Researcher: An arginine stands out at this site, sharing a helix face with a glutamate. The target is an HTH araC/xylS-type domain-containing protein from Prauserella muralis, possibly just one domain.

Target: MSAMIGKDCGQPAVVLRAVRLMERDPRLGTEKLNALLREAGVGRAVFDDEFALYVGMAPYEYLRVLRLSQVHAELAAARPERTRPEAVARRWGFRYGTAFVRWYSQQFAELPAQTLRG

Starting antibody Fv: VH: EVQLVESGGGLVQPGRSLRLSCAASGFTFFFYSMHWVRQVPGKGLEWVSGITHDSDEIGYVKSVKGRFTISRDNAKNSLYLQMNSLRAEDTALYYCVKLNKLLPSPPTGLSWGQGTLVTVSS VL: DIQMTQSPSTLSASVGDRVTITCRASQSIGNNLAWYQQKPGKAPKFLIYKASRLRRGTPSRFSGSGDGTEFSLTISSLQPDDFATYYCLELSDVALTFGQGTKVEIK

In silico complex, binder last:
């Protein structure tokens, strides 16, 4: 059992730092993540294992979830007549195709067009 | 299927402590802010406390601030409520509640457990 | 501190009646308001979010309106299944603010 220090005992500090960095920058590149890991003195394999345990998925999957959430938020706020889902998806690093639609519908239980029409 | 299973309730004397637990399954626990909500039988719902996915932000209703501590263990998919200095007015059914909100999307609702009963009585 | 005030506290109605429940927030919450239904001994059931959007599975006789501080829930033709207590609430990551509830009873 981890000692109670700060706001959440037992959580790995490097994973939390990475999560917060990813949430601030859902298009985070490998270079910035690697810089964080070097600063913390944590190897990539150890980080990946701890991240998967704590977050429940791989880092690249979490970044995809965050970018999909940005697409959803933009579509939900958009005017349907002025917005193309394809353009919104590209802004967040997706090619609009069967893989993107599958990921999106798995996450939100609806299609991008449905989110847009509200 | 989302499942939230509360435990740790019981009968205690005023001034004593209890720790509530909530085991979560059927969803990615880390994604979601979590809450405790209580209800005195036959009365309305009262929010007690909430915690963000990464525990960076925490809220309490005024009547429990300083006495109750919410926490979560994301590796164990578990939410906790440490309840100290219990009072008769803390008697209620305590629900574990998931906020159905993925950042930055707006919330689309709540998911509820079945509740665990806390009775504070002499 | 946001407070949510519902009106009326209790409402007596017959099947087929049009029923309107109001909710007032002590400060503006935009359209960040949800409506819940609760029957005795059961977990609350989510009906409406963002003031006016029906959750999938909510019957079309339910509608919500409002923005800012004044909100309403309307049941256009009350059904036997609709006798329950209704709550408005604001949803956030670190707080859920409930109204005190409105009990809809058989006249």
């Amino acid at each position: 059992m981890s000692a109670m220090i700060g706001k959440d005992c037992g959580q790995p500090a490097v994973v939390l730092r990475a999560v917060r960095l990813m949430e601030r920058d859902p298009r985070l590149g490998t270079e910035k993540l690697n810089a964080l890991l070097r600063e913390a003195g944590v190897g990539r394999a150890v980080f990946d294992d701890e991240f998967a345990l704590y977050v429940g998925m791989a880092p690249y999957e979490y970044l995809r979830v965050l970018r999909l959430s940005q697409v959803h938020a933009e579509l939900a706020a958009a005017r349907p007549e002025r917005t193309r889902p394809e353009a919104v998806a590209r802004r967040w690093g997706f090619r609009y195709g069967t893989a993107f639609v599958r990921w999106y519908s798995q996450q939100f239980a609806e299609l991008p067009a449905q989110t847009l029409r509200g | 299927e989302v499942q939230l299973v509360e435990s740790g309730g019981g009968l205690v004397q005023p001034g004593r402590s209890l720790r509530l637990s909530c085991a979560a399954s059927g969803f990615t626990f880390f994604f979601y802010s979590m809450h405790w909500v209580r209800q005195v039988p036959g009365k309305g719902l009262e929010w007690v406390s909430g915690i963000t996915h990464d525990s960076d932000e925490i809220g309490y209703v005024k009547s429990v601030k300083g006495r109750f501590t919410i926490s979560r263990d994301n590796a164990k998919n578990s939410l906790y409520l440490q309840m100290n200095s219990l009072r008769a007015e803390d008697t209620a059914l305590y629900y574990c509640v998931k906020l159905n909100k993925l950042l930055p999307s707006p919330p689309t609702g709540l998911s509820w457990g079945q509740g665990t009963l806390v009775t504070v009585s002499s | 501190d946001i407070q949510m005030t519902q009106s009326p506290s209790t409402l007596s109605a017959s099947v087929g009646d049009r029923v309107t429940i109001t909710c007032r927030a002590s400060q503006s919450i935009g359209n960040n308001l949800a409506w819940y239904q609760q029957k005795p001994g059961k977990a609350p059931k989510f009906l409406i979010y963002k003031a006016s959007r029906l959750r999938r599975g909510t019957p079309s006789r339910f509608s919500g309106s409002g923005d800012g501080t004044e909100f309403s829930l309307t049941i256009s033709s009350l059904q036997p299944d609709d006798f329950a207590t209704y709550y408005c609430l604001e949803l956030s990551d670190v707080a859920l603010t409930f109204g005190q509830g409105t009990k809809v009873e058989i006249k």

Modeller: Every structure and outcome here is computed, and none is measured. Numbering runs sequentially along each chain, and that arginine and glutamate are target R20 and E23.

Researcher: Which way does predicted affinity move with VH F31V/D54Q/L102T?

Modeller: Sharply downward. In CDR-H1, F31 lies against target M57, Y62 and V65. In CDR-H2, D54 forms a salt bridge with target R20, though near the like-charged E23. In CDR-H3, L102 touches target Q107. The variant has no reliable pose, so lost bulk and lost charge are only suspects.

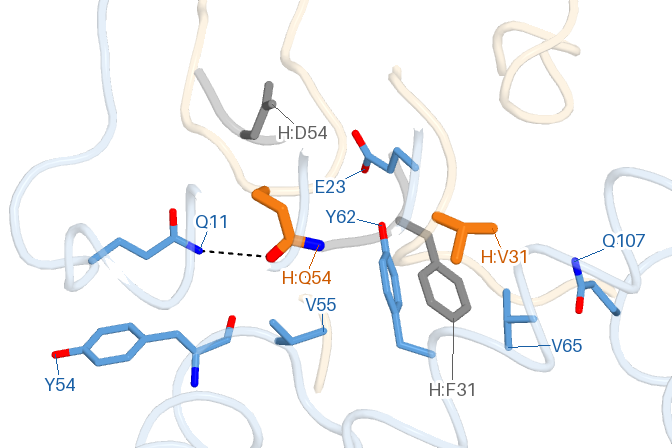
VH D54Q and F31V near target E23, Y62 and V65, with old side chains gray, new ones orange and target residues blue. Dashes in these pictures mark polar contacts in a single prediction; the text goes by what most predictions agree on, which may be fewer bonds.

Researcher: Is VH T28V/F31P/S105Q expected to bind worse?

Modeller: Yes, worse. T28 in CDR-H1 only grazes target V55 and M57, while S105 in CDR-H3 touches and hydrogen-bonds to target H72. The new pose is uncertain, but proline removes the aromatic ring and constrains the backbone.

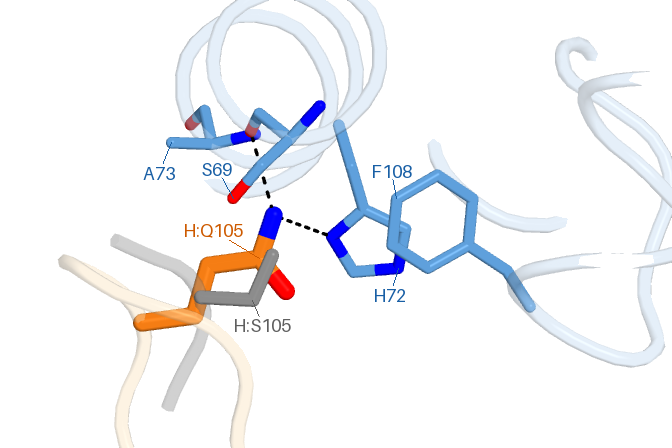
VH S105Q beside target S69 and H72.

Researcher: Would VH F31Y/S55P/S105M strengthen the modelled grip?

Modeller: No, it weakens it greatly, leaving no dependable pose. S55 in CDR-H2 merely brushes target K7, D8 and Q11. Tyrosine brings a hydroxyl to a largely nonpolar patch and methionine lacks serine's, but their effects cannot be separated.

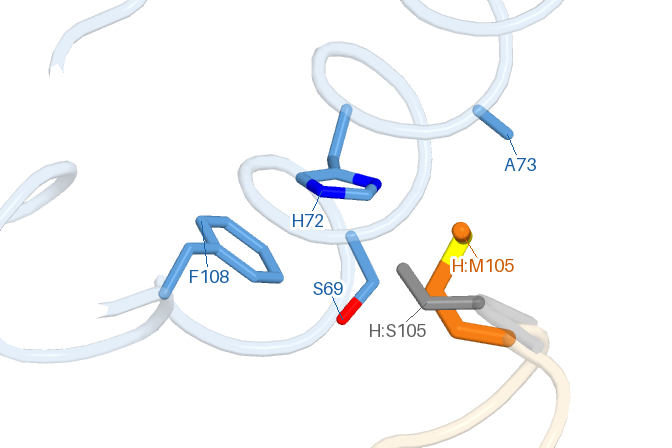
VH S105M beside target H72 and A73.

Researcher: Suppose someone swaps in VH L102S/S105K. Is that a predicted upgrade?

Modeller: No, a downgrade. Serine offers target Q107 less surface, and lysine puts a long, charged chain by target H72. Either could matter, as the placement is unresolved.

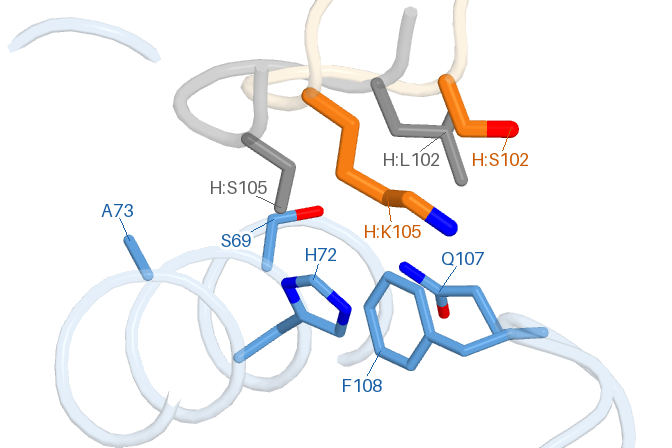
VH S105K and L102S near target H72 and Q107.

Researcher: Is binding predicted to be better with VH H53G/D54I/S55E?

Modeller: No, worse. In CDR-H2, glycine gives up the hydrogen bond from H53 to target E23, and isoleucine cannot pair with target R20. No convincing pose shows what replaces them.

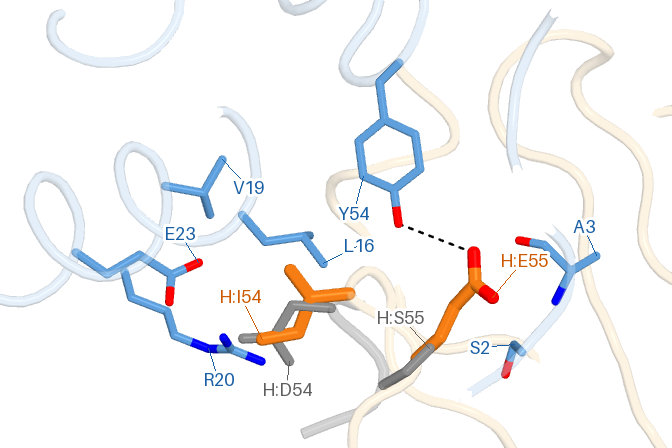
VH D54I and S55E near target V19, R20 and E23.

Researcher: I need something at least as good as the working design. Does VH S55E/P104H/S105F clear that bar in prediction?

Modeller: No, it falls short. P104 in CDR-H3 rests on target S69 and Q70. Two neighbouring bulky rings may crowd that helix, though the pose is too doubtful to tell.

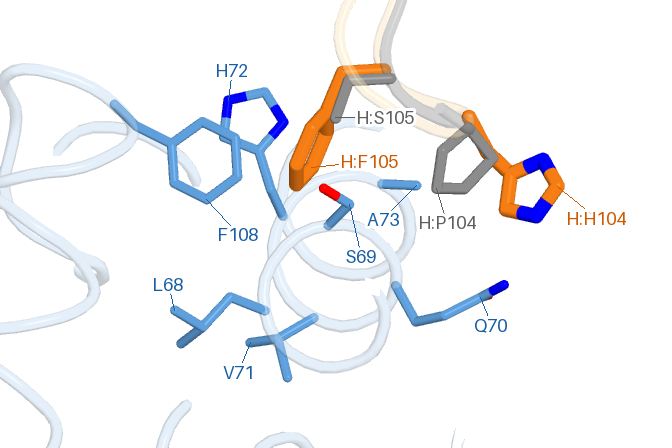
VH S105F and P104H laid onto the earlier design's pose, near target S69, Q70 and H72.

Researcher: Where does computed affinity go with VH S55G/S105Y?

Modeller: Far down, with no settled pose. Since S55 makes little contact, I suspect tyrosine's bulk at target H72, but glycine could also loosen CDR-H2.

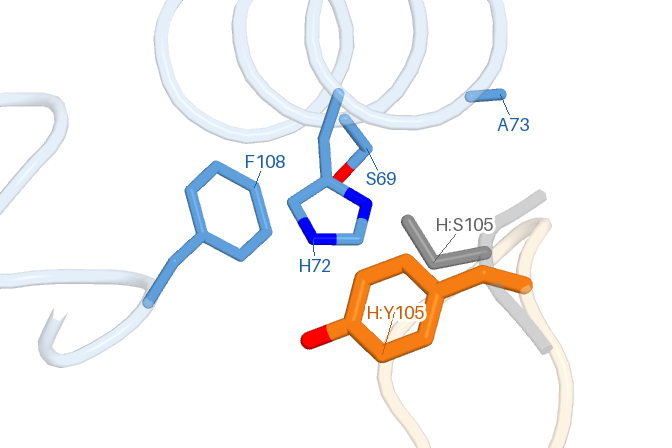
VH S105Y near target H72 and F108.

Researcher: Is VH L102I/S105I predicted to bind worse?

Modeller: Yes, much worse. Both isoleucines branch close to the backbone, which might distort CDR-H3, and the hydroxyl that bonds to target H72 is gone. The variant cannot be placed reliably, so the starting sequence remains the working design.

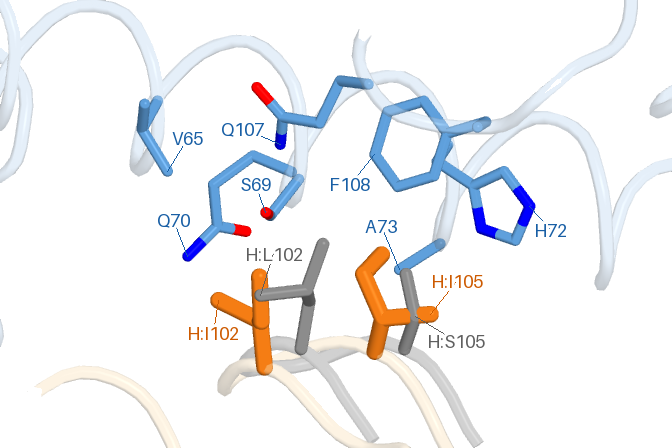
VH S105I and L102I laid onto the earlier design's pose, near target H72 and Q107.

Researcher: Would VH T28N/D54L/L103R tighten the predicted grip?

Modeller: Yes, greatly, and it becomes the working design. N28 gains a hydrogen bond to the backbone of target V55. L54 trades the salt bridge for packing against target L16, V19 and R20, plus a backbone hydrogen bond to Q11. In CDR-H3, L103 had a backbone bond to target S69, whereas R103 only skims S69 and E23. VH L102 gains target F108, and VH S105 loses its packing on H72.

Leucine plausibly suits this greasy surface and removes repulsion from target E23. Isoleucine there was part of a losing variant, however, so shape or the accompanying changes also matter.

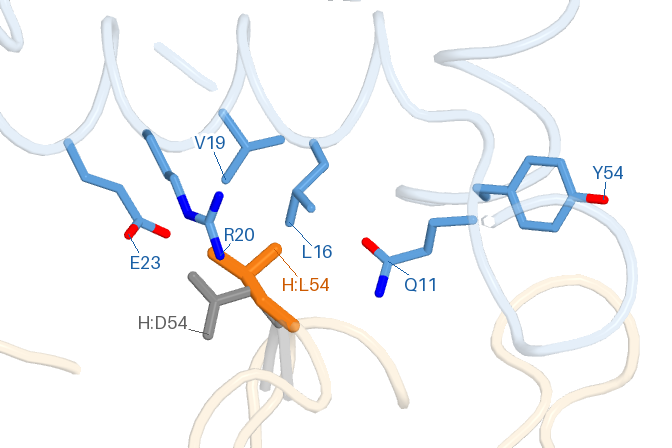
VH D54L among target L16, V19 and R20.

Researcher: Suppose we add VH F30I/S55D/R103D. An upgrade, by prediction?

Modeller: No, a large downgrade, without a trustworthy pose. F30 in CDR-H1 covers target V19, V55 and Y62, and isoleucine reshapes that contact. S55 hardly reaches target Q11. Aspartate at VH 103 could be repelled by target E23.

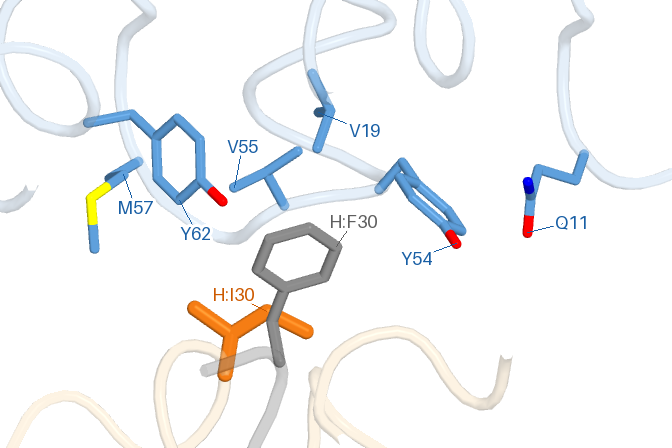
VH F30I near target V19, V55 and Y62.

Researcher: Does VH H53I/D56N/P104S bind better in the model?

Modeller: No, far worse. It removes the imidazole that bonds to target E23, the CDR-H2 charge that pairs with target R20, and the proline lying on target S69, Q70 and A73. With the pose uncertain, none can be singled out.

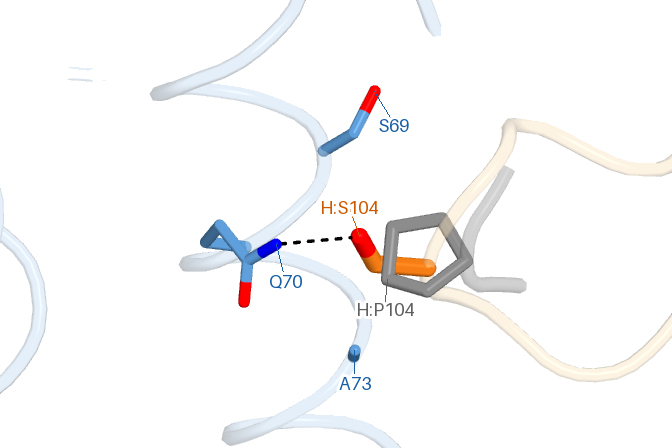
VH P104S beside target S69, Q70 and A73.

Researcher: Is VH H53E/S105A expected at least to match the working design?

Modeller: No, it falls far short. Glutamate would face target E23 with a like charge, and alanine cannot keep the side-chain bond to target H72. Both are inferences, since no firm pose emerges.

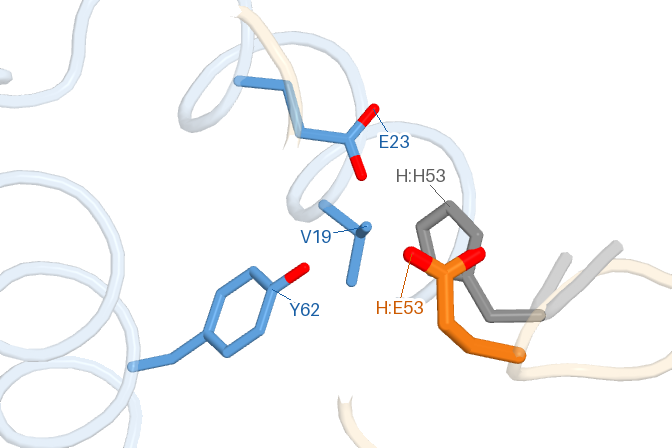
VH H53E near target E23 and Y62.

Researcher: Which direction does predicted affinity take with VH F30V/S33A?

Modeller: Upward, and both changes carry forward. V30 keeps target V55 and Y62 but releases V19. Position 33 in CDR-H1 makes no steady contact as either residue. The pose shifts: VH N28 exchanges its bond to target V55 for one to Q107 and packs against M57, while VH F31 reaches target L66. Framework VH N74 stops packing on target Y54, and VH S105 loses its bond to H72. Perhaps the smaller side chains let the loop settle better.

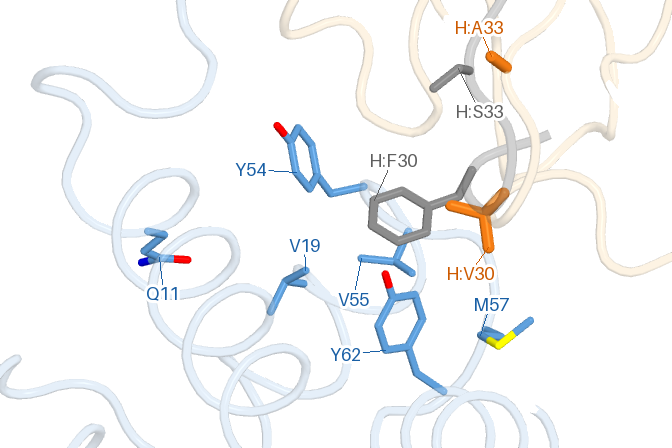
VH F30V and S33A, with target V19, V55 and Y62.

Researcher: Is VH D56E/R103L going to bind worse, as modelled?

Modeller: No, better, so it is the new working design. D56 has no steady contact in the previous pose, whereas the longer E56 forms a salt bridge with target R20 and touches L16. Position 103 returns to leucine, and its backbone bonds to target S69 both before and after. The pose moves again, and VH H53 gains a hydrogen bond to target Y62. Glutamate's reach is a likely contributor.

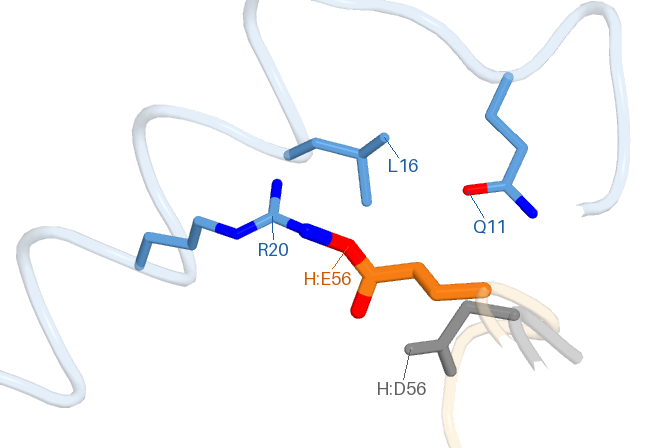
VH D56E beside target L16 and R20.

Researcher: Would VH E56D/L102F/L103V strengthen predicted binding?

Modeller: No, it weakens it. D56 keeps target R20 but loses L16. F102 contacts target V65, L66 and S69, where leucine had S69 and F108. V103 loses the backbone bond to target S69, and VH H53 loses its bond to Y62. A new bond from VL R56 to the backbone of target G118 apparently does not compensate.

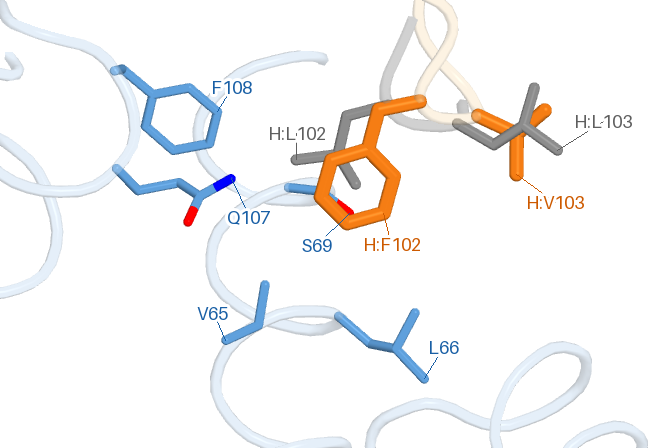
VH L102F and L103V near target V65, S69 and F108.

Researcher: Which design is best overall?

Modeller: The one carrying VH T28N/F30V/S33A/D54L/D56E. It is predicted to bind far better than the start, with a confidently modelled interface.

Final design: VH: EVQLVESGGGLVQPGRSLRLSCAASGFNFVFYAMHWVRQVPGKGLEWVSGITHLSEEIGYVKSVKGRFTISRDNAKNSLYLQMNSLRAEDTALYYCVKLNKLLPSPPTGLSWGQGTLVTVSS VL: DIQMTQSPSTLSASVGDRVTITCRASQSIGNNLAWYQQKPGKAPKFLIYKASRLRRGTPSRFSGSGDGTEFSLTISSLQPDDFATYYCLELSDVALTFGQGTKVEIK

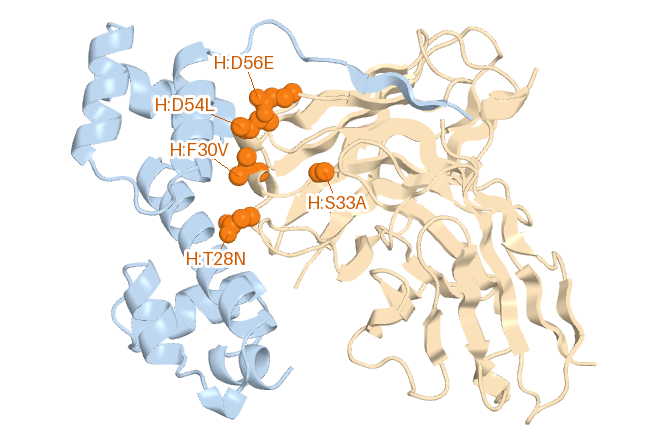
The whole final complex, target pale blue and binder pale orange, with side chains that differ from the start as orange spheres.

Researcher: What does this target want from a binder?

Modeller: The predictions favor nonpolar coverage bordered by polar contacts. That means VH V30 and F31 over the target patch of V55, M57, Y62, V65 and L66, and VH L54 against target L16, V19, Y54 and V55. Around them, VH E56 supplies a long acid for target R20, VH H53 hydrogen-bonds to target E23 and Y62, and VH N28 and Y32 bond to target Q107. In CDR-H3, they favor L102 against target F108, the L103 backbone bonded to target S69, and P104 along that helix.

They disfavor acids facing target E23 and replacing VH F31, H53, L102, P104 or S105, although the contacts leave S105's role in the final design unexplained. Because no change comes alone, these preferences rest on combinations.